The target was a KH domain-containing protein from Verrucomicrobiales.

Target sequence: METITAQLKDFIQYIALQFIKDPKMAELRIGHSGDNKVNFRLVLSQPDVATLIGRQGFTASTIRSLAKSAAEREGVKVNLRIHSHEEERQYTASLEAKAME

Starting antibody Fv, with VH and VL each numbered sequentially: VH: QVQLVQSGAEVKKPGSSVKVSCKASGGIFRFDIYSWVRQAPGQGLEWMGGISPLENMTNYAQKFQGRVTITADESTSTAYMELSSLRSEDTAVYYCARGEDPNYYPYFDVWGKGTTVTVSS VL: QSVLTQPPSVSAAPGQKVTISCSGSSSLMRNGYVSWYQQLPGTAPKLLIYDDNKRASGIPDRFSGSKSGTSATLGITGLQTGDEADYYCGTSGNIGTPTYVFGGGTKLTVL

Co-folded model of the target and the binder:
Amino acid sequence: METITAQLKDFIQYIALQFIKDPKMAELRIGHSGDNKVNFRLVLSQPDVATLIGRQGFTASTIRSLAKSAAEREGVKVNLRIHSHEEERQYTASLEAKAME
Amino acid sequence: QVQLVQSGAEVKKPGSSVKVSCKASGGIFRFDIYSWVRQAPGQGLEWMGGISPLENMTNYAQKFQGRVTITADESTSTAYMELSSLRSEDTAVYYCARGEDPNYYPYFDVWGKGTTVTVSS
Amino acid sequence: QSVLTQPPSVSAAPGQKVTISCSGSSSLMRNGYVSWYQQLPGTAPKLLIYDDNKRASGIPDRFSGSKSGTSATLGITGLQTGDEADYYCGTSGNIGTPTYVFGGGTKLTVL
């Protein structure tokens, strides 16, 4: 788990840096859930989110497919969300609301 | 909490198109995946495709590529499915469904009540 | 057909236990989480189990899910006449894409 998580982290960071223009605003948040599932949230400036998602989400889908294939060799499932900082605040608030029930 | 309200039943002629709507209430529309699942009379469930409103990313089952278009309107929290070149075998109940895990492992925890589309000459 | 295989029907008496199987290719079953849905007559499907073995909100613990190898299983104990329904498994259709496939469905009869 820890080794593949570190490898996926490095992969996601490396690829993101090839596309984004404001790396100082970039954050990568890592969580784990359930049995062998790693959740990544890549938080970027709004323009960099648009760039990394790409036309019709194609760039993001490609990145996710590669990460998933690599993780599955180790029996690990992976999610990757790509958010602006505003979207990340909204998303975090929604998780807290669900946890309150 | 989240509810999905679908548009009413449709009767269509072969060769025409149908567009079904699915309005979501409760929750935050942009962070979920909205999918369309159909069920012909006496048959099983068939996934048609889905959309991530946040990313405007769509995926379609191979069977429907070229005939189905799925869209989302964040301002109205509404997903749409349009199926073109209708045939009699497209007669079915069309469900919209929502999932919380948008990337690789969808599941559908909220379902609309379904929209009956009848294709007859 | 080359997707998820379920028995067409199963039956058991009230109070008994029943299991419903769902088989697929190695790529489908190893690479995805399995979900289970109940469809009562004349109604929309309802989520029972997600992520292989987690019960959806409001689902009693007599419903359980498991996955081993290329096979997933829905278990229902304390069978009630109200459990008579069609049951579907489902999972992600392809590695790396957010597509989906359903099994063919299993009709549960409570006798």

All structures and binding outcomes described here were predicted computationally rather than measured.

## Variant 1

VH E55D shortened a glutamate that packed against target Ile53 and formed a salt bridge with Arg64, while VH Y105I removed a ring resting on target Lys77. This variant was probably a much weaker binder than its parent, the starting design. No reliable pose emerged. Aspartate may have fallen short of Arg64, although the two mutations were not separated.

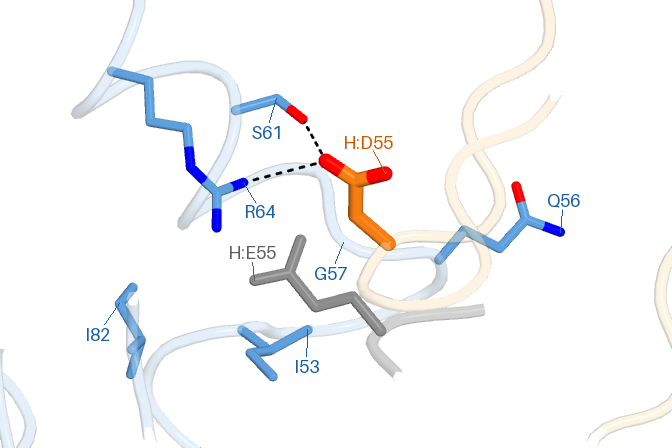
VH E55D, with the old side chain gray, the new one orange and target residues, including Ile53 and Arg64, blue. Throughout, dashed lines are the polar contacts of just the one model drawn; the discussion ignores those that don't recur across predictions.

## Variant 2

VH D32Y altered a residue without stable target contacts, and VH M57K replaced a methionine lying against target Gly57. The pair seemed to hurt predicted binding severely. The complex could not be modelled confidently, possibly because lysine brought positive charge near target Arg64.

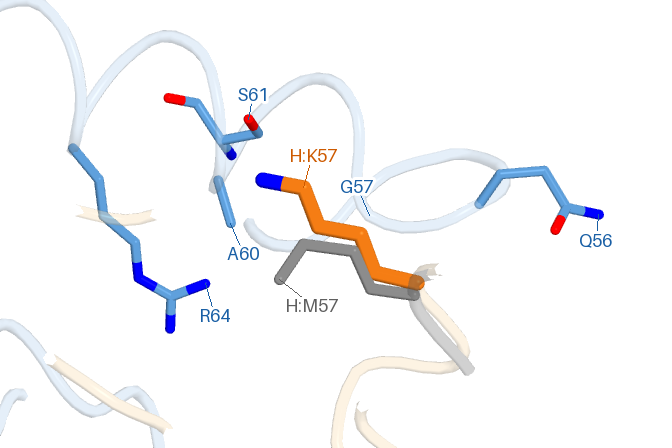
VH M57K overlaid on the parent's pose, with target Gly57, Ser61 and Arg64.

## Variant 3

VH E55M removed the carboxylate paired with target Arg64, and VL G96S enlarged a residue that grazed target Ser65 and Lys68. The modelled grip was far looser than before, and the pose was uncertain. Methionine cannot form the salt bridge, which may have contributed.

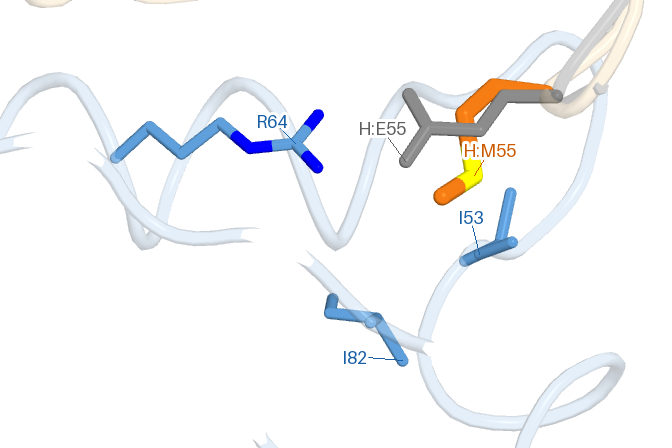
VH E55M overlaid on the parent's pose, with target Ile53, Arg64 and Ile82.

## Variant 4

VH Y104L replaced a tyrosine that packed against target Arg64 and Lys68 and hydrogen-bonded to the backbone of Arg64 and Ser65. VL D51G removed an aspartate in marginal contact with target Lys37. The predicted outcome was a large loss of binding, with no dependable pose. Leucine lacks the ring and hydroxyl, and losing an acid probably suited this lysine-rich surface poorly.

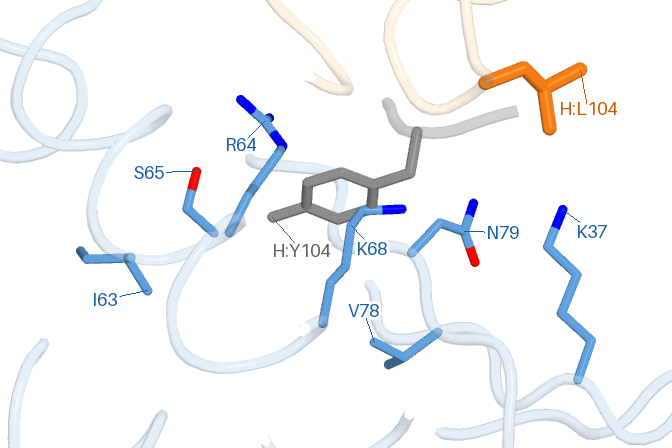
VH Y104L with target Arg64, Ser65 and Lys68.

## Variant 5

VH P106Y replaced a proline with no persistent target contact, and VL N31S shortened a residue packed against target Glu72. Computed binding improved, and this variant became the parent.

VH Tyr106 brushed target Lys37, and the backbone of VL Ser31 hydrogen-bonded to target Lys68. VL Asp51 gained packing against target Lys77, while VH Tyr104 lost its bond to target Ser65. The loops may have settled better around the lysines, but neither mutation could be credited alone.

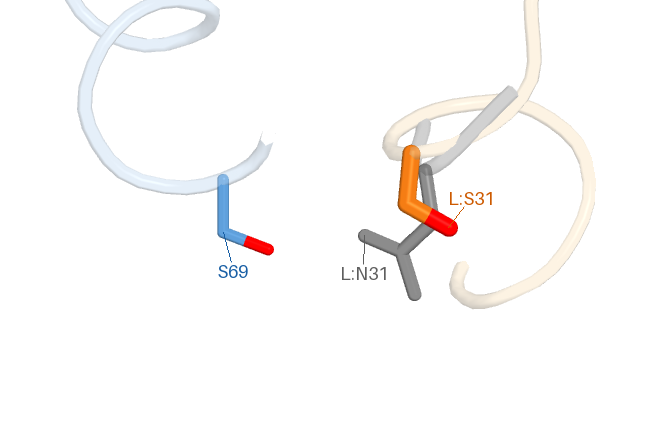
VL N31S near target Ser69, with the previous binder overlaid on the new pose.

## Variant 6

VL Y33R replaced a tyrosine that lay against target Lys68 and Lys77 and hydrogen-bonded to the Val78 backbone. VL D51I removed an aspartate that now formed a salt bridge with target Lys37 and touched Lys77. Modelling suggested that the pair greatly loosened binding. No credible pose was found, plausibly because adding a positive charge and removing a negative one disfavored approach to the lysines.

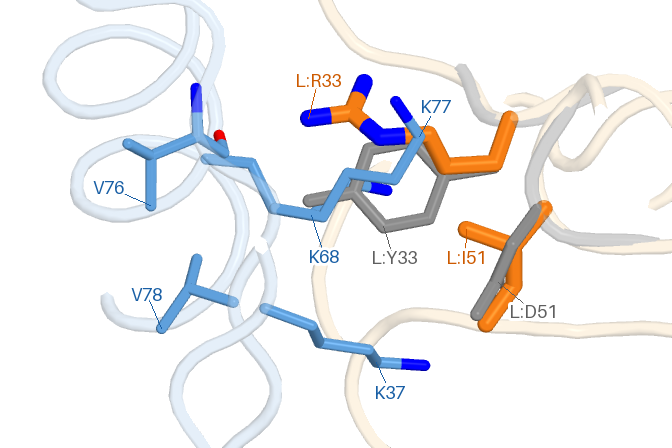
VL Y33R and D51I overlaid on the parent's pose, with target Lys37, Lys68 and Lys77.

## Variant 7

VL S31P changed the residue whose backbone bonded to target Lys68, and VL N94D changed one without lasting target contacts. This variant was probably a stronger binder than the parent in the model, and both mutations were carried forward.

VL Pro31 kept the backbone bond. VH Phe31 gained contact with target His83, while VL Pro98 lost contact with target Ser61. Proline may have stiffened its loop, or the added acid may have complemented the basic surface from a distance.

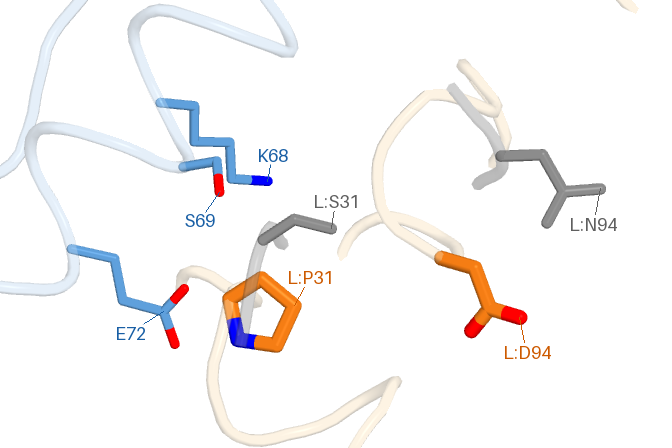
VL S31P and N94D with target Lys68, Ser69 and Glu72.

## Variant 8

VH F31Y added a hydroxyl to a ring nestled among target His83, Glu87, Gln90 and Tyr91. VL R30G removed an arginine that skimmed target Glu72. The changes appeared to harm predicted binding greatly.

The Fv adopted a different pose, in which VH Tyr31 lay against target Arg81, Ile82 and His83 and hydrogen-bonded to the Ile82 backbone. VL Gly30 made no stable contact. The ring's original site may have accommodated a hydroxyl poorly, though glycine could also have loosened its own loop.

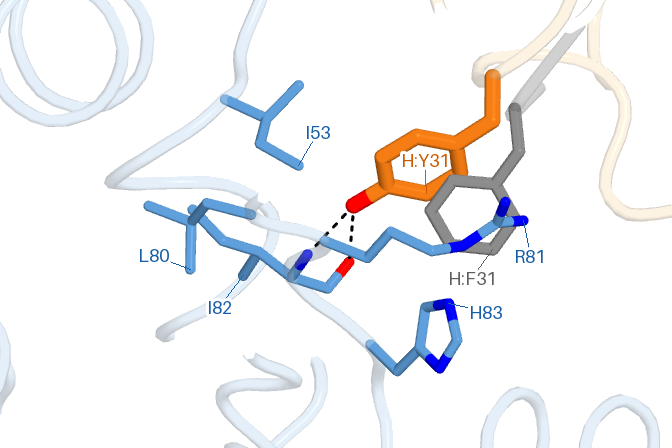
VH F31Y with target Arg81, Ile82 and His83, the parent overlaid on the new pose.

## Variant 9

VH P102A replaced a proline packed along target Asn79, Leu80 and Arg81, and VL S92G removed a serine hydrogen-bonded to target Lys68. The predicted hold on the target was much looser, and no pose was trustworthy. Both mutations removed side-chain atoms and probably made the loops more flexible.

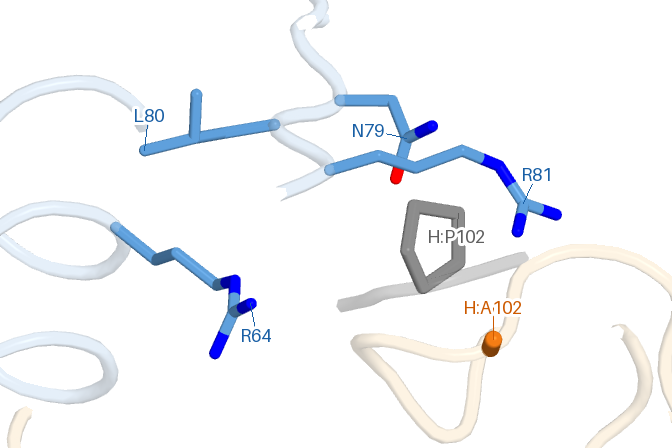
VH P102A with target Asn79, Leu80 and Arg81.

## Variant 10

VH Y104P replaced a tyrosine that packed against and hydrogen-bonded to target Arg64. VL Y33L replaced the one contacting target Lys68, Lys77 and Val78. The computed result was a large loss of binding, without a well-defined pose. Both rings probably offered flat surfaces for long basic side chains, which neither replacement could match.

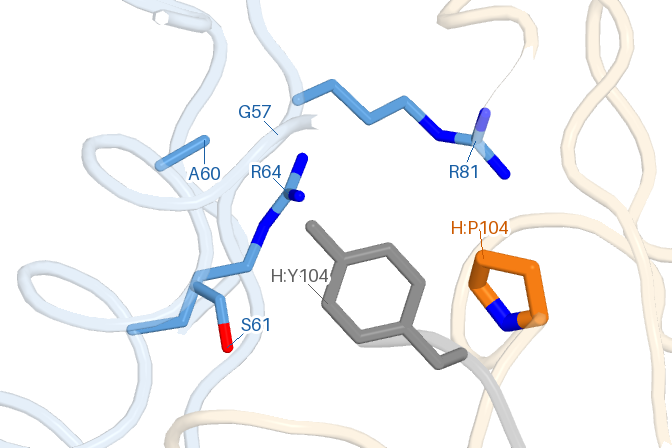
VH Y104P overlaid on the parent's pose, with target Ser61 and Arg64.

## Variant 11

VL Y33K replaced the ring beside target Lys68 and Lys77, and VL D51E lengthened the acid paired with target Lys37. Relative to the parent, predicted binding deteriorated sharply. The new contacts could not be assigned reliably. Keeping an acid at VL position 51 was insufficient, again consistent with a need for the tyrosine, although glutamate may itself have fitted badly.

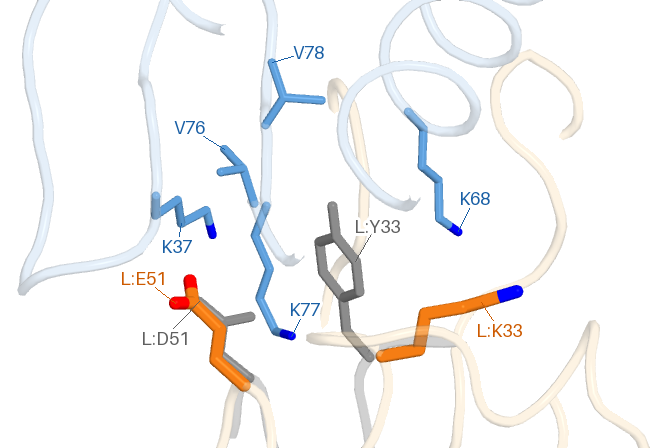
VL Y33K and D51E overlaid on the parent's pose, with target Lys37, Lys68 and Lys77.

## Variant 12

VH F31W enlarged the ring contacting target His83, Glu87, Gln90 and Tyr91, and VH E55M replaced the glutamate at target Ile53 and Arg64. The model indicated far looser binding and gave no convincing pose. Tryptophan may have been too bulky, but loss of the salt bridge, shared with variant 3, could also explain the result.

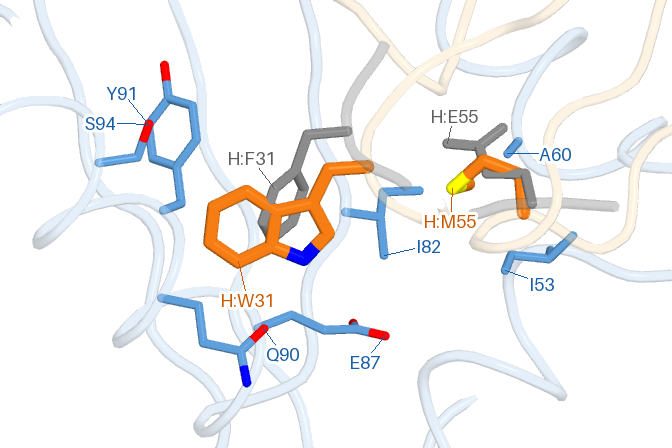
VH F31W and E55M with target Ile53, Glu87, Gln90 and Tyr91.

## Variant 13

VH N103D altered an asparagine that packed against target Arg64 and Asn79 and hydrogen-bonded to Arg64 and the backbone of Val78 and Leu80. VL P31N replaced the proline whose backbone bonded to target Lys68. This variant was expected to be much the weaker binder.

VH Asp103 retained only the Asn79 and Leu80 contacts, and VL Asn31 rested on target Glu72. VH Tyr106 and VL Tyr33 no longer packed against target Lys68, although polar contacts formed elsewhere. Aspartate's side chain cannot donate hydrogen bonds, which may have made it a poorer partner for the target strand.

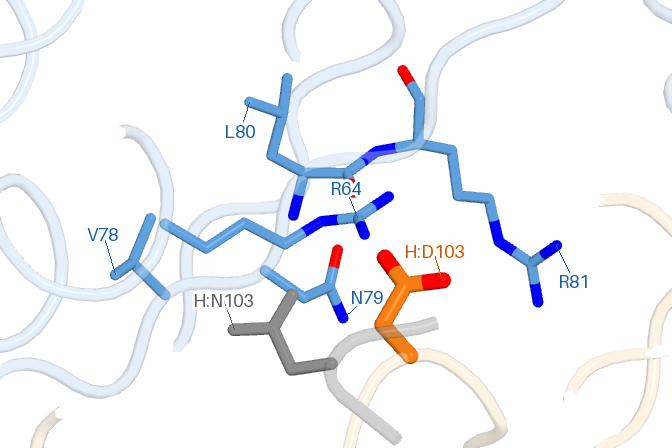
VH N103D with target Arg64, Val78, Asn79 and Leu80.

## Variant 14

VH I28M changed a residue resting on target Ser94, and VH Y106R replaced a tyrosine that, in this parent, packed against and hydrogen-bonded to target Lys68. The mutations seemed very damaging to modelled binding. The pose was unresolved, but repulsion between the new arginine and the target lysines was a plausible cause.

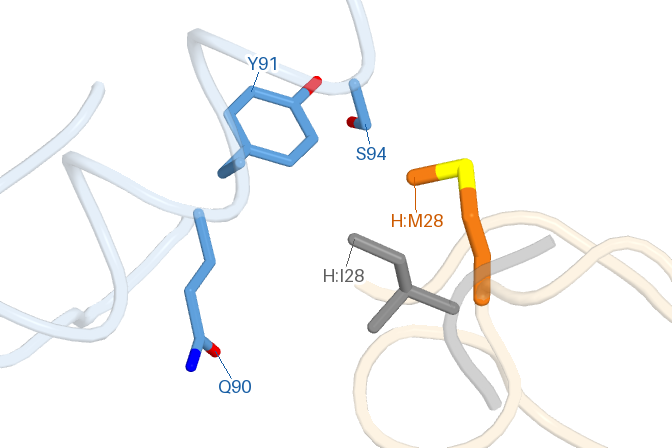
VH I28M overlaid on the parent's pose, with target Gln90, Tyr91 and Ser94.

## Variant 15

VH R30K exchanged an arginine hydrogen-bonded to target Gln90, and VL Y33R replaced the tyrosine at target Lys68, Lys77 and Val78. The computed grip was looser than the parent's.

VH Lys30 kept the Gln90 bond, while VL Arg33 and VL Arg30 both formed salt bridges with target Glu72. However, bonds from VH Asn103, VL Pro31 and VL Asp51 to target Arg64, Lys68 and Lys37, respectively, were lost. The new ion pairs apparently did not make up for these bonds and the tyrosine's packing.

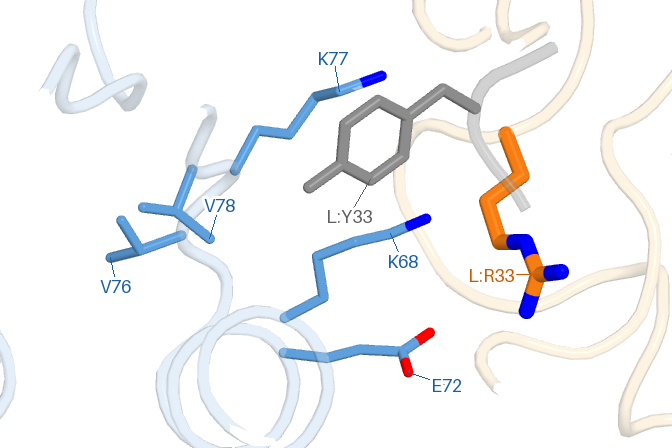
VL Y33R with target Lys68, Glu72 and Lys77.

## Variant 16

VH D32E lengthened an acid without stable target contacts, and VL I95S replaced an isoleucine that by now only grazed target Ser65 and Ser69. The predicted outcome was a gain in binding, and both mutations were kept.

Neither new residue engaged the target consistently. VH Arg30 gained a salt bridge with target Glu87, and VH Asp101 and VH Tyr104 gained hydrogen bonds to target Asn79 and the Arg64 backbone, respectively. Hydrogen bonds to target Lys68, Val78 and Arg81 were lost elsewhere, so the contacts did not clearly explain the gain.

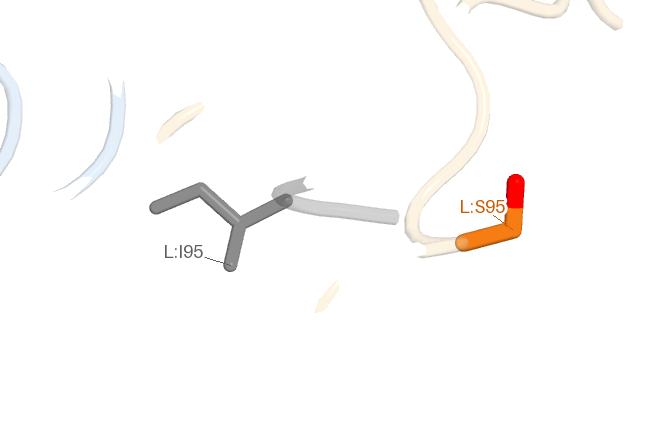
VL I95S, with the previous binder overlaid on the new pose and no target residue near enough to draw.

## The final design

Variant 16 was the best design overall and was predicted to bind far better than the starting Fv, with a confidently modelled interface. It carried VH D32E and P106Y with VL N31P (by way of serine), N94D and I95S.

Final sequence: VH: QVQLVQSGAEVKKPGSSVKVSCKASGGIFRFEIYSWVRQAPGQGLEWMGGISPLENMTNYAQKFQGRVTITADESTSTAYMELSSLRSEDTAVYYCARGEDPNYYYYFDVWGKGTTVTVSS VL: QSVLTQPPSVSAAPGQKVTISCSGSSSLMRPGYVSWYQQLPGTAPKLLIYDDNKRASGIPDRFSGSKSGTSATLGITGLQTGDEADYYCGTSGDSGTPTYVFGGGTKLTVL

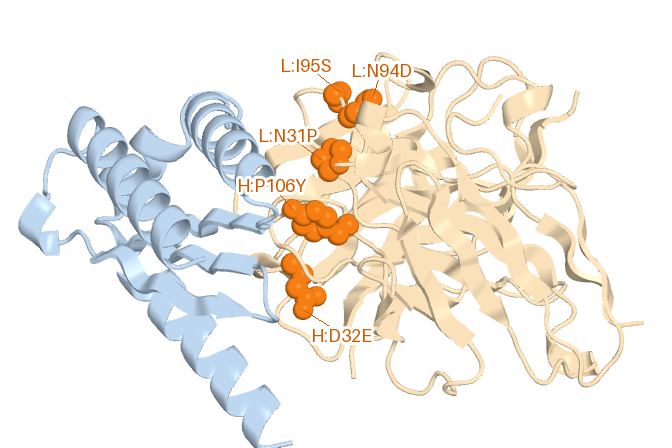
The final complex, with the target pale blue, the binder pale orange and side chains differing from the start as orange spheres.

Because mutations came in pairs, preferences at single positions remained inferences. The predictions favored acids facing the target's basic residues: VH Glu55 at Arg64, VH Asp101 at Lys37, and VL Asp51 at Lys37 or Lys77. They also favored tyrosines at VH 104, VH 106 and VL 33, lying against the surface formed by target Arg64, Lys68 and Lys77. The target strand from Asn79 to Arg81 suited the rigid VH Pro102 and the neutral amide of VH Asn103, while the region around target Glu87 and Gln90 suited the charge of VH Arg30 and the plain aromatic ring of VH Phe31.

Predicted gains came from changing peripheral residues while leaving the established core intact. The predictions disfavored variants that placed new positive charges beside the target's basic residues, replaced the interface tyrosines, shortened or neutralized VH Glu55, enlarged VH Phe31, or altered VH Pro102 or Asn103.